# Mutations in an antibody Fv directed at 3-hydroxyacyl-ACP dehydratase

The starting design was an antibody Fv that sat across several strands and adjoining loops of its target, the 3-hydroxyacyl-ACP dehydratase of Reichenbachiella. All structures and binding outcomes here were computed predictions, not measurements.

Target sequence: MKALINRDRITEYIPQKAPIVMIDELLTCTDVEVISQLEVREDNMFVYEGEMTESGLIENIAQTVAAKAGYECHQQQIPVPLGFIGAVSKVSIVQRPKVGSKIRTTVTIKNDVMGIMIISGSSEEDGQPLAHCEMKIMIQQG

Starting design: VH: QVQLVQSGAEVKKPGASVKVSCKAFGYTLTPHYIHWVRQAPGQGLEWVGWILFKNGITRYAQKFQGRVTMTRDTSISTAYMELSRLRSDDTAVYYCAREESDLFYAIGSWGQGTMVTVSS VL: DIQMTQSPSSVSASVGDRVTIACQASQYIMQFLNWYQQRPGKAPQLLIYAASNLHSGVPSRFSGSGSGTDFTLTINSLQPEDFATYYCQQHDDDPLTFGGGTKLEIK

Structure prediction before any mutation:
Amino acid sequence: MKALINRDRITEYIPQKAPIVMIDELLTCTDVEVISQLEVREDNMFVYEGEMTESGLIENIAQTVAAKAGYECHQQQIPVPLGFIGAVSKVSIVQRPKVGSKIRTTVTIKNDVMGIMIISGSSEEDGQPLAHCEMKIMIQQG
Amino acid sequence: QVQLVQSGAEVKKPGASVKVSCKAFGYTLTPHYIHWVRQAPGQGLEWVGWILFKNGITRYAQKFQGRVTMTRDTSISTAYMELSRLRSDDTAVYYCAREESDLFYAIGSWGQGTMVTVSS
Amino acid sequence: DIQMTQSPSSVSASVGDRVTIACQASQYIMQFLNWYQQRPGKAPQLLIYAASNLHSGVPSRFSGSGSGTDFTLTINSLQPEDFATYYCQQHDDDPLTFGGGTKLEIK
Repeated sequence: MKALINRDRITEYIPQKAPIVMIDELLTCTDVEVISQLEVREDNMFVYEGEMTESGLIENIAQTVAAKAGYECHQQQIPVPLGFIGAVSKVSIVQRPKVGSKIRTTVTIKNDVMGIMIISGSSEEDGQPLAHCEMKIMIQQG
Repeated sequence: QVQLVQSGAEVKKPGASVKVSCKAFGYTLTPHYIHWVRQAPGQGLEWVGWILFKNGITRYAQKFQGRVTMTRDTSISTAYMELSRLRSDDTAVYYCAREESDLFYAIGSWGQGTMVTVSS
Repeated sequence: DIQMTQSPSSVSASVGDRVTIACQASQYIMQFLNWYQQRPGKAPQLLIYAASNLHSGVPSRFSGSGSGTDFTLTINSLQPEDFATYYCQQHDDDPLTFGGGTKLEIK
């Protein structure tokens, strides 16, 4: 599958910069679904003892959401609105991926009302679940 | 609209296991969290855990970790809760319940409950 | 865990009375607070979600208010069918936690 945004351009679409970038590519971006990919590298700040931490998996989901906002606003040539995570719930960490793993993260937009976006995020490696959570994201309306 | 129908009452001895089923009629369970909540006689409501129906990912209350297993069968729209090493204080009505994301995670549908009695 | 403290634990009231039930969370939960009614021998049923929104089919005599840590369920003009136990429940974080319940007895 050909990426919508490749690794060399991803930092143009999210607010995070090295060393805290937690997505390599944006693969799919629709109104209701966003898919990203990340290779786990030893120099990633969320990698300890050869494995990505639970916090890294959650950050990867968060940055996948951020990439949707960046991509959509870039396409429309408008500023990206400010957003922050108000809550993380439904957390389940099944397995921590090792260095060399390719993580595929799917985010579904469940609701977007009254300045609150609710998303469901799941990450996997070769079809095996890694992590799941839901996020309540507060969107600042200008 | 969504109807959750649970398996019938169970009487068990201490040390045994029980498996309660919860079948959905109406809408699919696939995108939903299915919760299990229990209520001992004359007591309040206690959360046991949830299962995300589409992929089987679970989270259990700490109190039940190691004794509870939640599973599902997507082909028959049925969720299951199995509780092992039963003891008398597990005597309760066990409810399955479907969470509604469009109601900000409120539980909009409850099963009728399954009484589990643990006695020697 | 987020603890939910509900008061009073029971109340007796007459048909037509106004009844208020309080619920306090041990930490800030925004508006992610639900109210349930449980009639004797029945499963709980959703009354109010997100602190103040009436679920479909719930009579307008029920109302909810509050945010943050302090929440209130109000029943105006109490009816005989309102005899039940009422539970608040937070869904801001796992584990889901419920208040201890308020048993409403109609005189």

Binder residues carry H: (heavy chain) or L: (light chain), and target residues have no prefix. Numbering is sequential along each chain.

Around target Lys90, H:Tyr33 and H:Trp50 supplied packing, H:Glu99 a salt bridge and L:His91 a hydrogen bond. H:Phe104 and H:Tyr105 in CDR-H3 lay against Ile118, while L:Met30 and L:Phe32 met Met138 and Lys136, respectively. Each variant was compared with the template, meaning the best design up to that point.

## H:tyrosine 33 to valine, L:aspartate 93 to tryptophan

Relative to the starting template, this pair greatly lowered predicted affinity. H:Tyr33 had hydrogen-bonded to His132 and Glu134, which a valine side chain cannot do, while L:Asp93 had only grazed Val88. The variant could not be placed reliably, and neither mutation could be blamed alone.

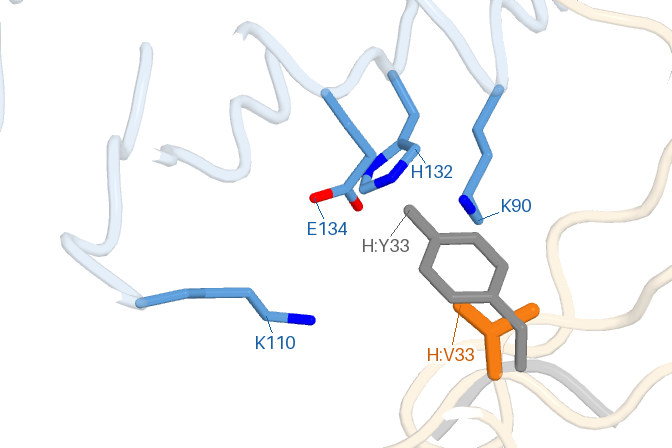
H:tyrosine 33 to valine, with the old side chain gray, the new one orange, and target Lys90, Lys110, His132 and Glu134 blue. Here and below, any dashes link polar atoms that lie close in one sampled model; the discussion ignores those that don't recur across predictions.

## H:tyrosine 105 to phenylalanine, L:histidine 91 to tryptophan

Modelling suggested that these mutations severely hindered recognition of the target. Phenylalanine lacked the hydroxyl for H:Tyr105's bond to Glu134, and tryptophan may have disrupted L:His91's bond to Lys90. No dependable complex emerged to confirm either idea.

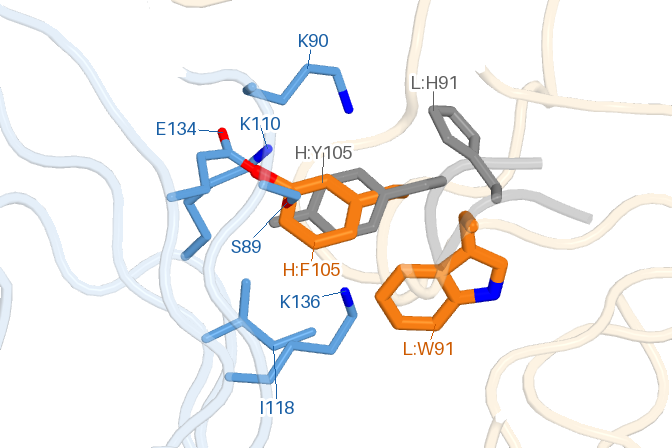
H:tyrosine 105 to phenylalanine and L:histidine 91 to tryptophan, near target Lys90, Ile118, Glu134 and Lys136.

## L:aspartate 94 to methionine

This variant's predicted affinity was far lower than the template's. L:Asp94 had merely brushed Lys90 and Val91, and the methionine's placement was uncertain, so the contacts did not explain the loss.

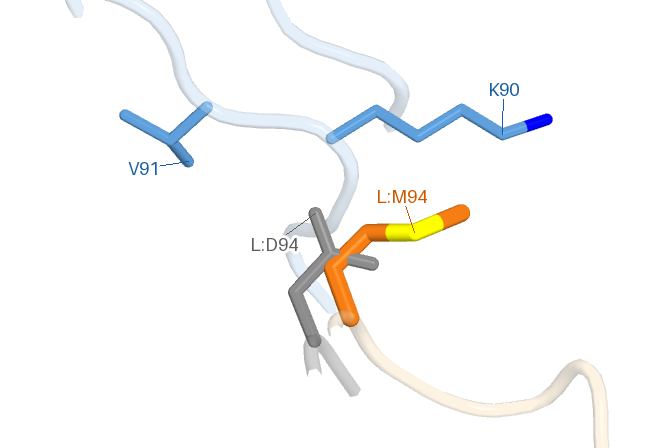
L:aspartate 94 to methionine, beside target Lys90 and Val91.

## H:glutamate 99 to methionine, H:serine 101 to tyrosine, H:tyrosine 105 to histidine

Together these mutations sharply weakened predicted binding. They removed the charge paired with Lys90, added bulk beside Lys110 and altered the ring against Ile118. Any of these could have mattered, but the bound arrangement was unresolved.

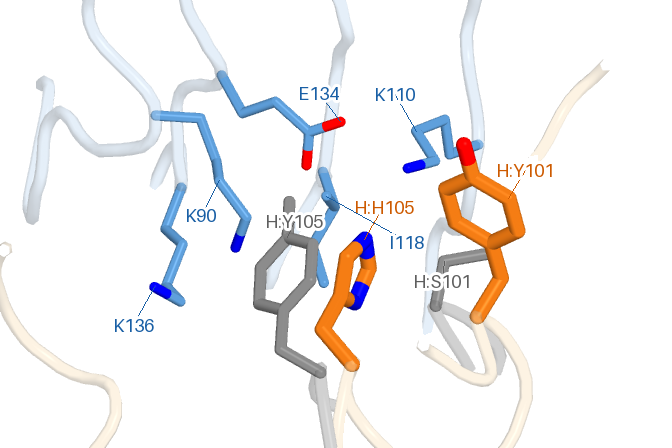
H:tyrosine 105 to histidine and H:serine 101 to tyrosine, overlaid on the template's pose near target Lys110, Ile118 and Glu134.

## H:leucine 52 to histidine, H:threonine 58 to phenylalanine, H:tyrosine 105 to arginine

With this combination, expected affinity fell below the template's. H:Leu52 had rested against His132, and the H:Thr58 backbone had bonded to Ser92. Arginine may have been repelled by Lys110 and Lys136, although no trustworthy orientation was found.

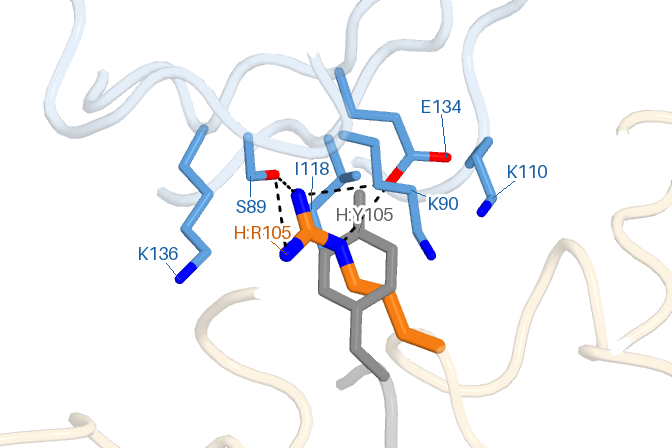
H:tyrosine 105 to arginine, among target Lys110, Ile118, Glu134 and Lys136.

## H:tyrosine 105 to asparagine

The model indicated that this mutation enhanced recognition. Asparagine gave up the ring's packing against Ile118, Glu134 and Lys136, but kept a hydrogen bond to Glu134 and added one to Lys110. L:Asp94 also gained contact with Ser89 and a bond to the Val91 backbone. A compact amide, able to donate and accept hydrogen bonds, apparently suited this patch of mixed charge. The variant became the template.

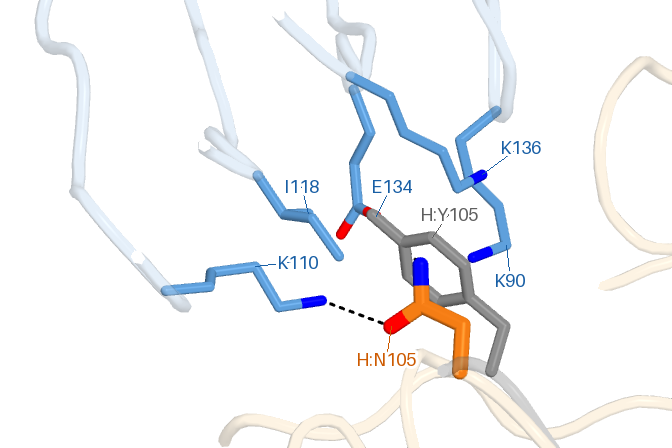
H:tyrosine 105 to asparagine, among target Lys110, Ile118, Glu134 and Lys136.

## H:isoleucine 57 to leucine, L:aspartate 92 to leucine

Computed affinity was higher for this variant than for the template. H:Leu57 kept contact with His132 but left Val94, while L:Leu92 settled against Ala87, which aspartate had only skimmed. That nonpolar contact may have outweighed the loss of L:Asp94's recent contacts and of H:Tyr33's packing against His132. Neither mutation was tested alone, and both were carried forward.

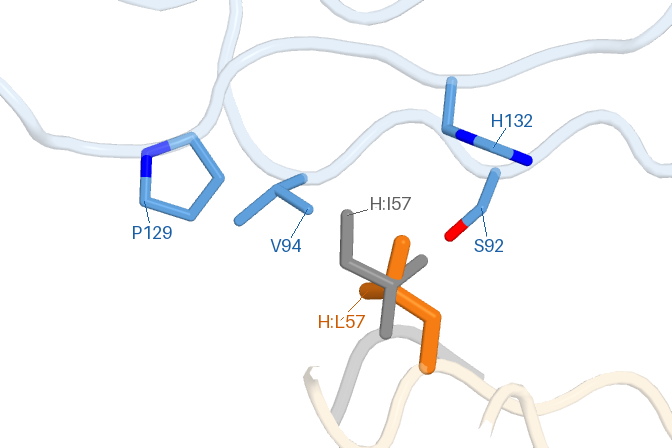
H:isoleucine 57 to leucine, near target Ser92, Val94 and His132.

## H:phenylalanine 104 to leucine

This mutation left predicted binding about as it was. Leucine retained Asn111 and Ile118 but no longer reached Val113 or Met114, suggesting that the ring's extra reach added little. The template kept phenylalanine.

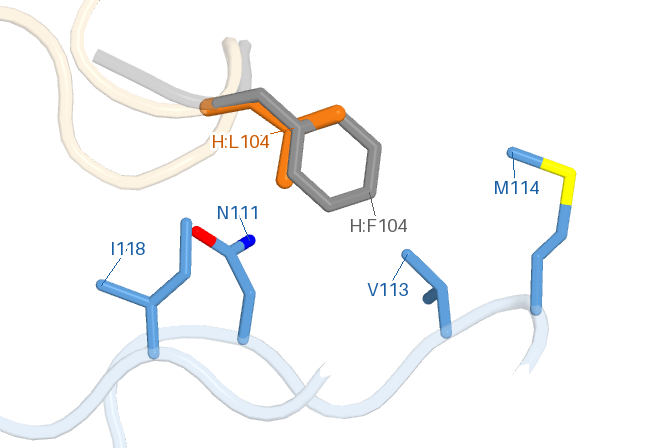
H:phenylalanine 104 to leucine, near target Asn111, Val113, Met114 and Ile118.

## H:glutamate 99 to aspartate, H:aspartate 102 to serine

Against the template, this pair lowered modelled affinity. H:Asp99 preserved the Lys90 salt bridge and avoided the like charge of Glu134, H:His35 gained a bond to Lys90, and H:Ser102 remained marginal to Asn111. However, H:Arg59 lost its bond to the Val91 backbone and H:Phe104 lost Met114. These mixed changes gave no clear explanation.

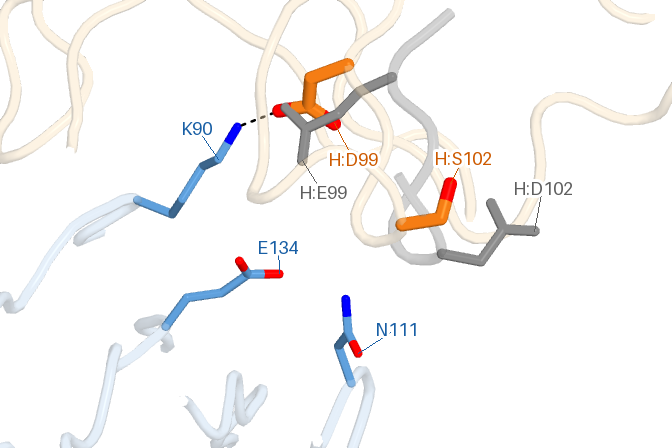
H:glutamate 99 to aspartate and H:aspartate 102 to serine, with target Lys90, Asn111 and Glu134.

## H:arginine 59 to serine

The prediction was that this mutation had little effect on recognition. Serine made no lasting target contact, so arginine's hydrogen bond to the Val91 backbone appeared dispensable. The template was unchanged.

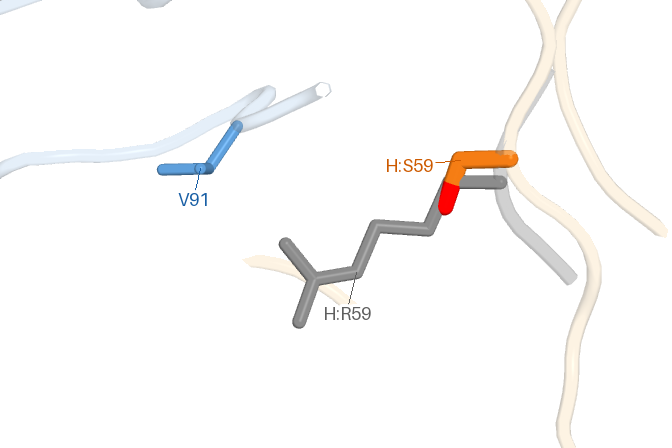
H:arginine 59 to serine, near target Val91.

## H:phenylalanine 104 to leucine, L:histidine 91 to asparagine, L:leucine 96 to tyrosine

This variant ranked above the template in predicted affinity. L:Tyr96 hydrogen-bonded to Lys90, whereas leucine had made no stable contact. L:Asn91 kept the backbone bond to Lys136 that histidine made in the template, and H:Leu104 lay against Asn111, Met114 and Ile118.

Nearby, the L:Leu92 backbone bonded to Lys136, L:Asp93 met Ser89 and L:Asp94 met Lys90, though H:Arg59 lost its bond. Since H:Leu104 alone had been neutral, closer engagement of CDR-L3 seemed the likelier cause. All three mutations entered the template.

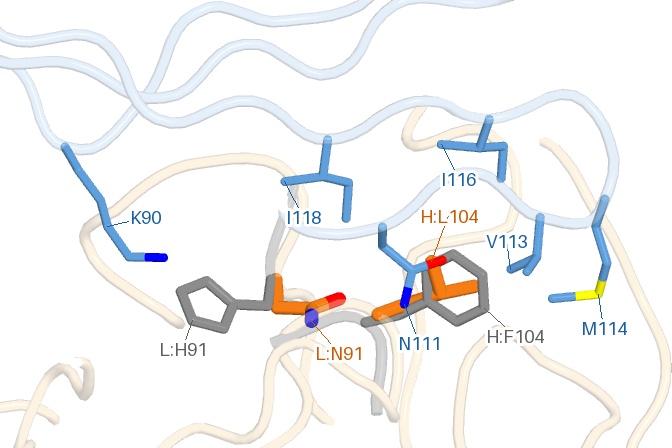
H:phenylalanine 104 to leucine and L:histidine 91 to asparagine, with target Lys90, Asn111, Met114 and Ile118.

## H:leucine 57 to isoleucine, H:asparagine 105 to glutamine, L:leucine 92 to aspartate

The effect of this set was to weaken computed binding greatly. H:Ile57 still met His132, and H:Gln105 kept Ile118 and Glu134 while adding a bond to Lys136. L:Asp92, however, lost the Ala87 packing and the backbone bond to Lys136. Surrounding contacts shifted both ways, with H:Ser101 losing its backbone bond to Asn111. Charge beside Ala87 was a plausible but unisolated cause.

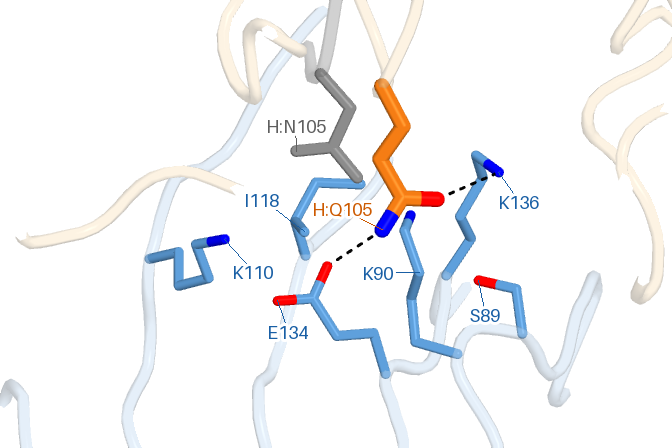
H:asparagine 105 to glutamine, among target Lys110, Ile118, Glu134 and Lys136.

## H:arginine 59 to tyrosine, H:aspartate 102 to proline, L:asparagine 53 to tyrosine

Taken together, these mutations reduced expected affinity. L:Tyr53 leaned against Met114 and H:Leu57 reached Ser92, but H:Tyr59 found no steady partner and H:Pro102 stayed peripheral. Losing the L:Asn91 bond to Lys136 and the L:Asp93 contact with Ser89 may have outweighed the gains.

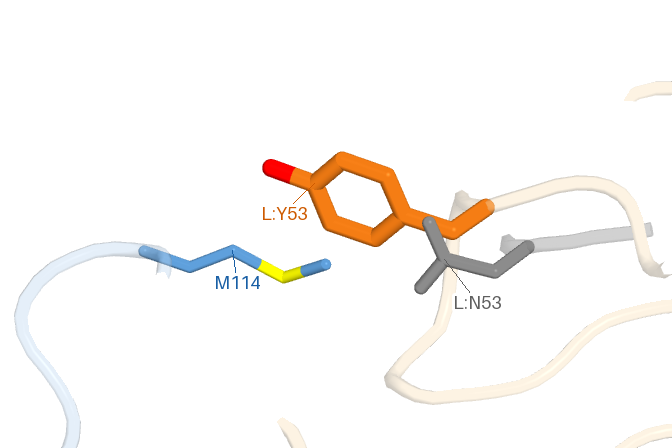
L:asparagine 53 to tyrosine, beside target Met114.

## H:tyrosine 33 to tryptophan

Modelling suggested that this mutation hindered recognition. Tryptophan contacted Lys90, Lys110 and His132 but lacked tyrosine's hydrogen bonds to His132 and Glu134. L:Asp94 and L:Tyr96 also lost contacts with Lys90. The larger ring apparently could not compensate for the disturbed polar network.

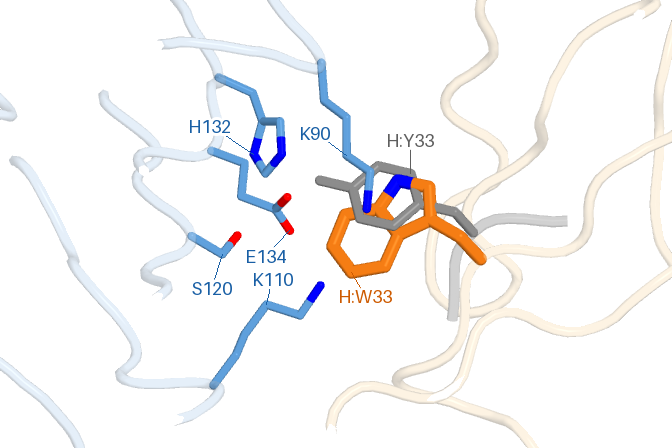
H:tyrosine 33 to tryptophan, near target Lys90, Lys110, His132 and Glu134.

## H:leucine 104 to phenylalanine, H:asparagine 105 to tyrosine, L:leucine 92 to aspartate

With these starting residues restored, predicted affinity was far lower than the template's, and no reliable complex was obtained. The exchange at H:104 had earlier been neutral, so suspicion fell on losing the compact amide beside Glu134, the leucine against Ala87, or both.

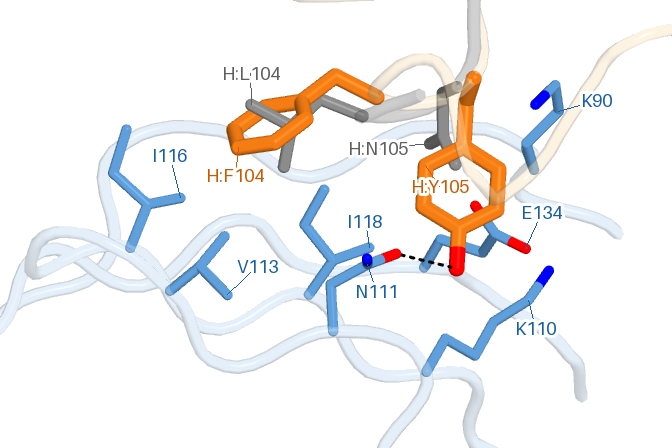
H:asparagine 105 to tyrosine and H:leucine 104 to phenylalanine, near target Lys110, Val113, Ile118 and Glu134.

## The final design and what the target favored

The best design combined H:Leu57, H:Leu104, H:Asn105, L:Asn91, L:Leu92 and L:Tyr96. Its interface was modelled with confidence, and its predicted binding was far better than the starting design's.

Final design: VH: QVQLVQSGAEVKKPGASVKVSCKAFGYTLTPHYIHWVRQAPGQGLEWVGWILFKNGLTRYAQKFQGRVTMTRDTSISTAYMELSRLRSDDTAVYYCAREESDLLNAIGSWGQGTMVTVSS VL: DIQMTQSPSSVSASVGDRVTIACQASQYIMQFLNWYQQRPGKAPQLLIYAASNLHSGVPSRFSGSGSGTDFTLTINSLQPEDFATYYCQQNLDDPYTFGGGTKLEIK

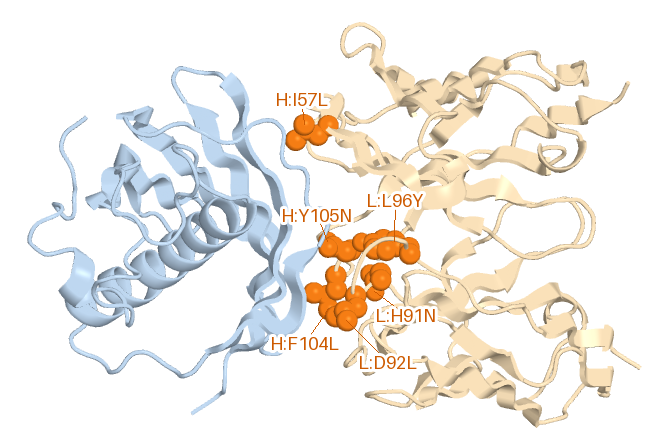
The final complex, with the target pale blue, the binder pale orange and side chains differing from the start as orange spheres.

The predictions favored surrounding target Lys90 with aromatic packing from H:Tyr33 and H:Trp50, a salt bridge from H:Glu99 and a hydrogen bond from L:Tyr96. Beside Glu134, single mutations supported tyrosine at H:33 and a small, neutral amide at H:105. Combined mutations pointed to a nonpolar side chain at L:92 against Ala87, with the CDR-L3 backbone bonded to Lys136. Either leucine or phenylalanine served at H:104 against Ile118, and H:59 tolerated serine.

The predictions disfavored tryptophan at H:33, tyrosine at H:105 and methionine in place of L:Asp94. Less directly, they argued against other large residues at H:105, aspartate at L:92, and peripheral packing gained at the expense of CDR-L3 contacts.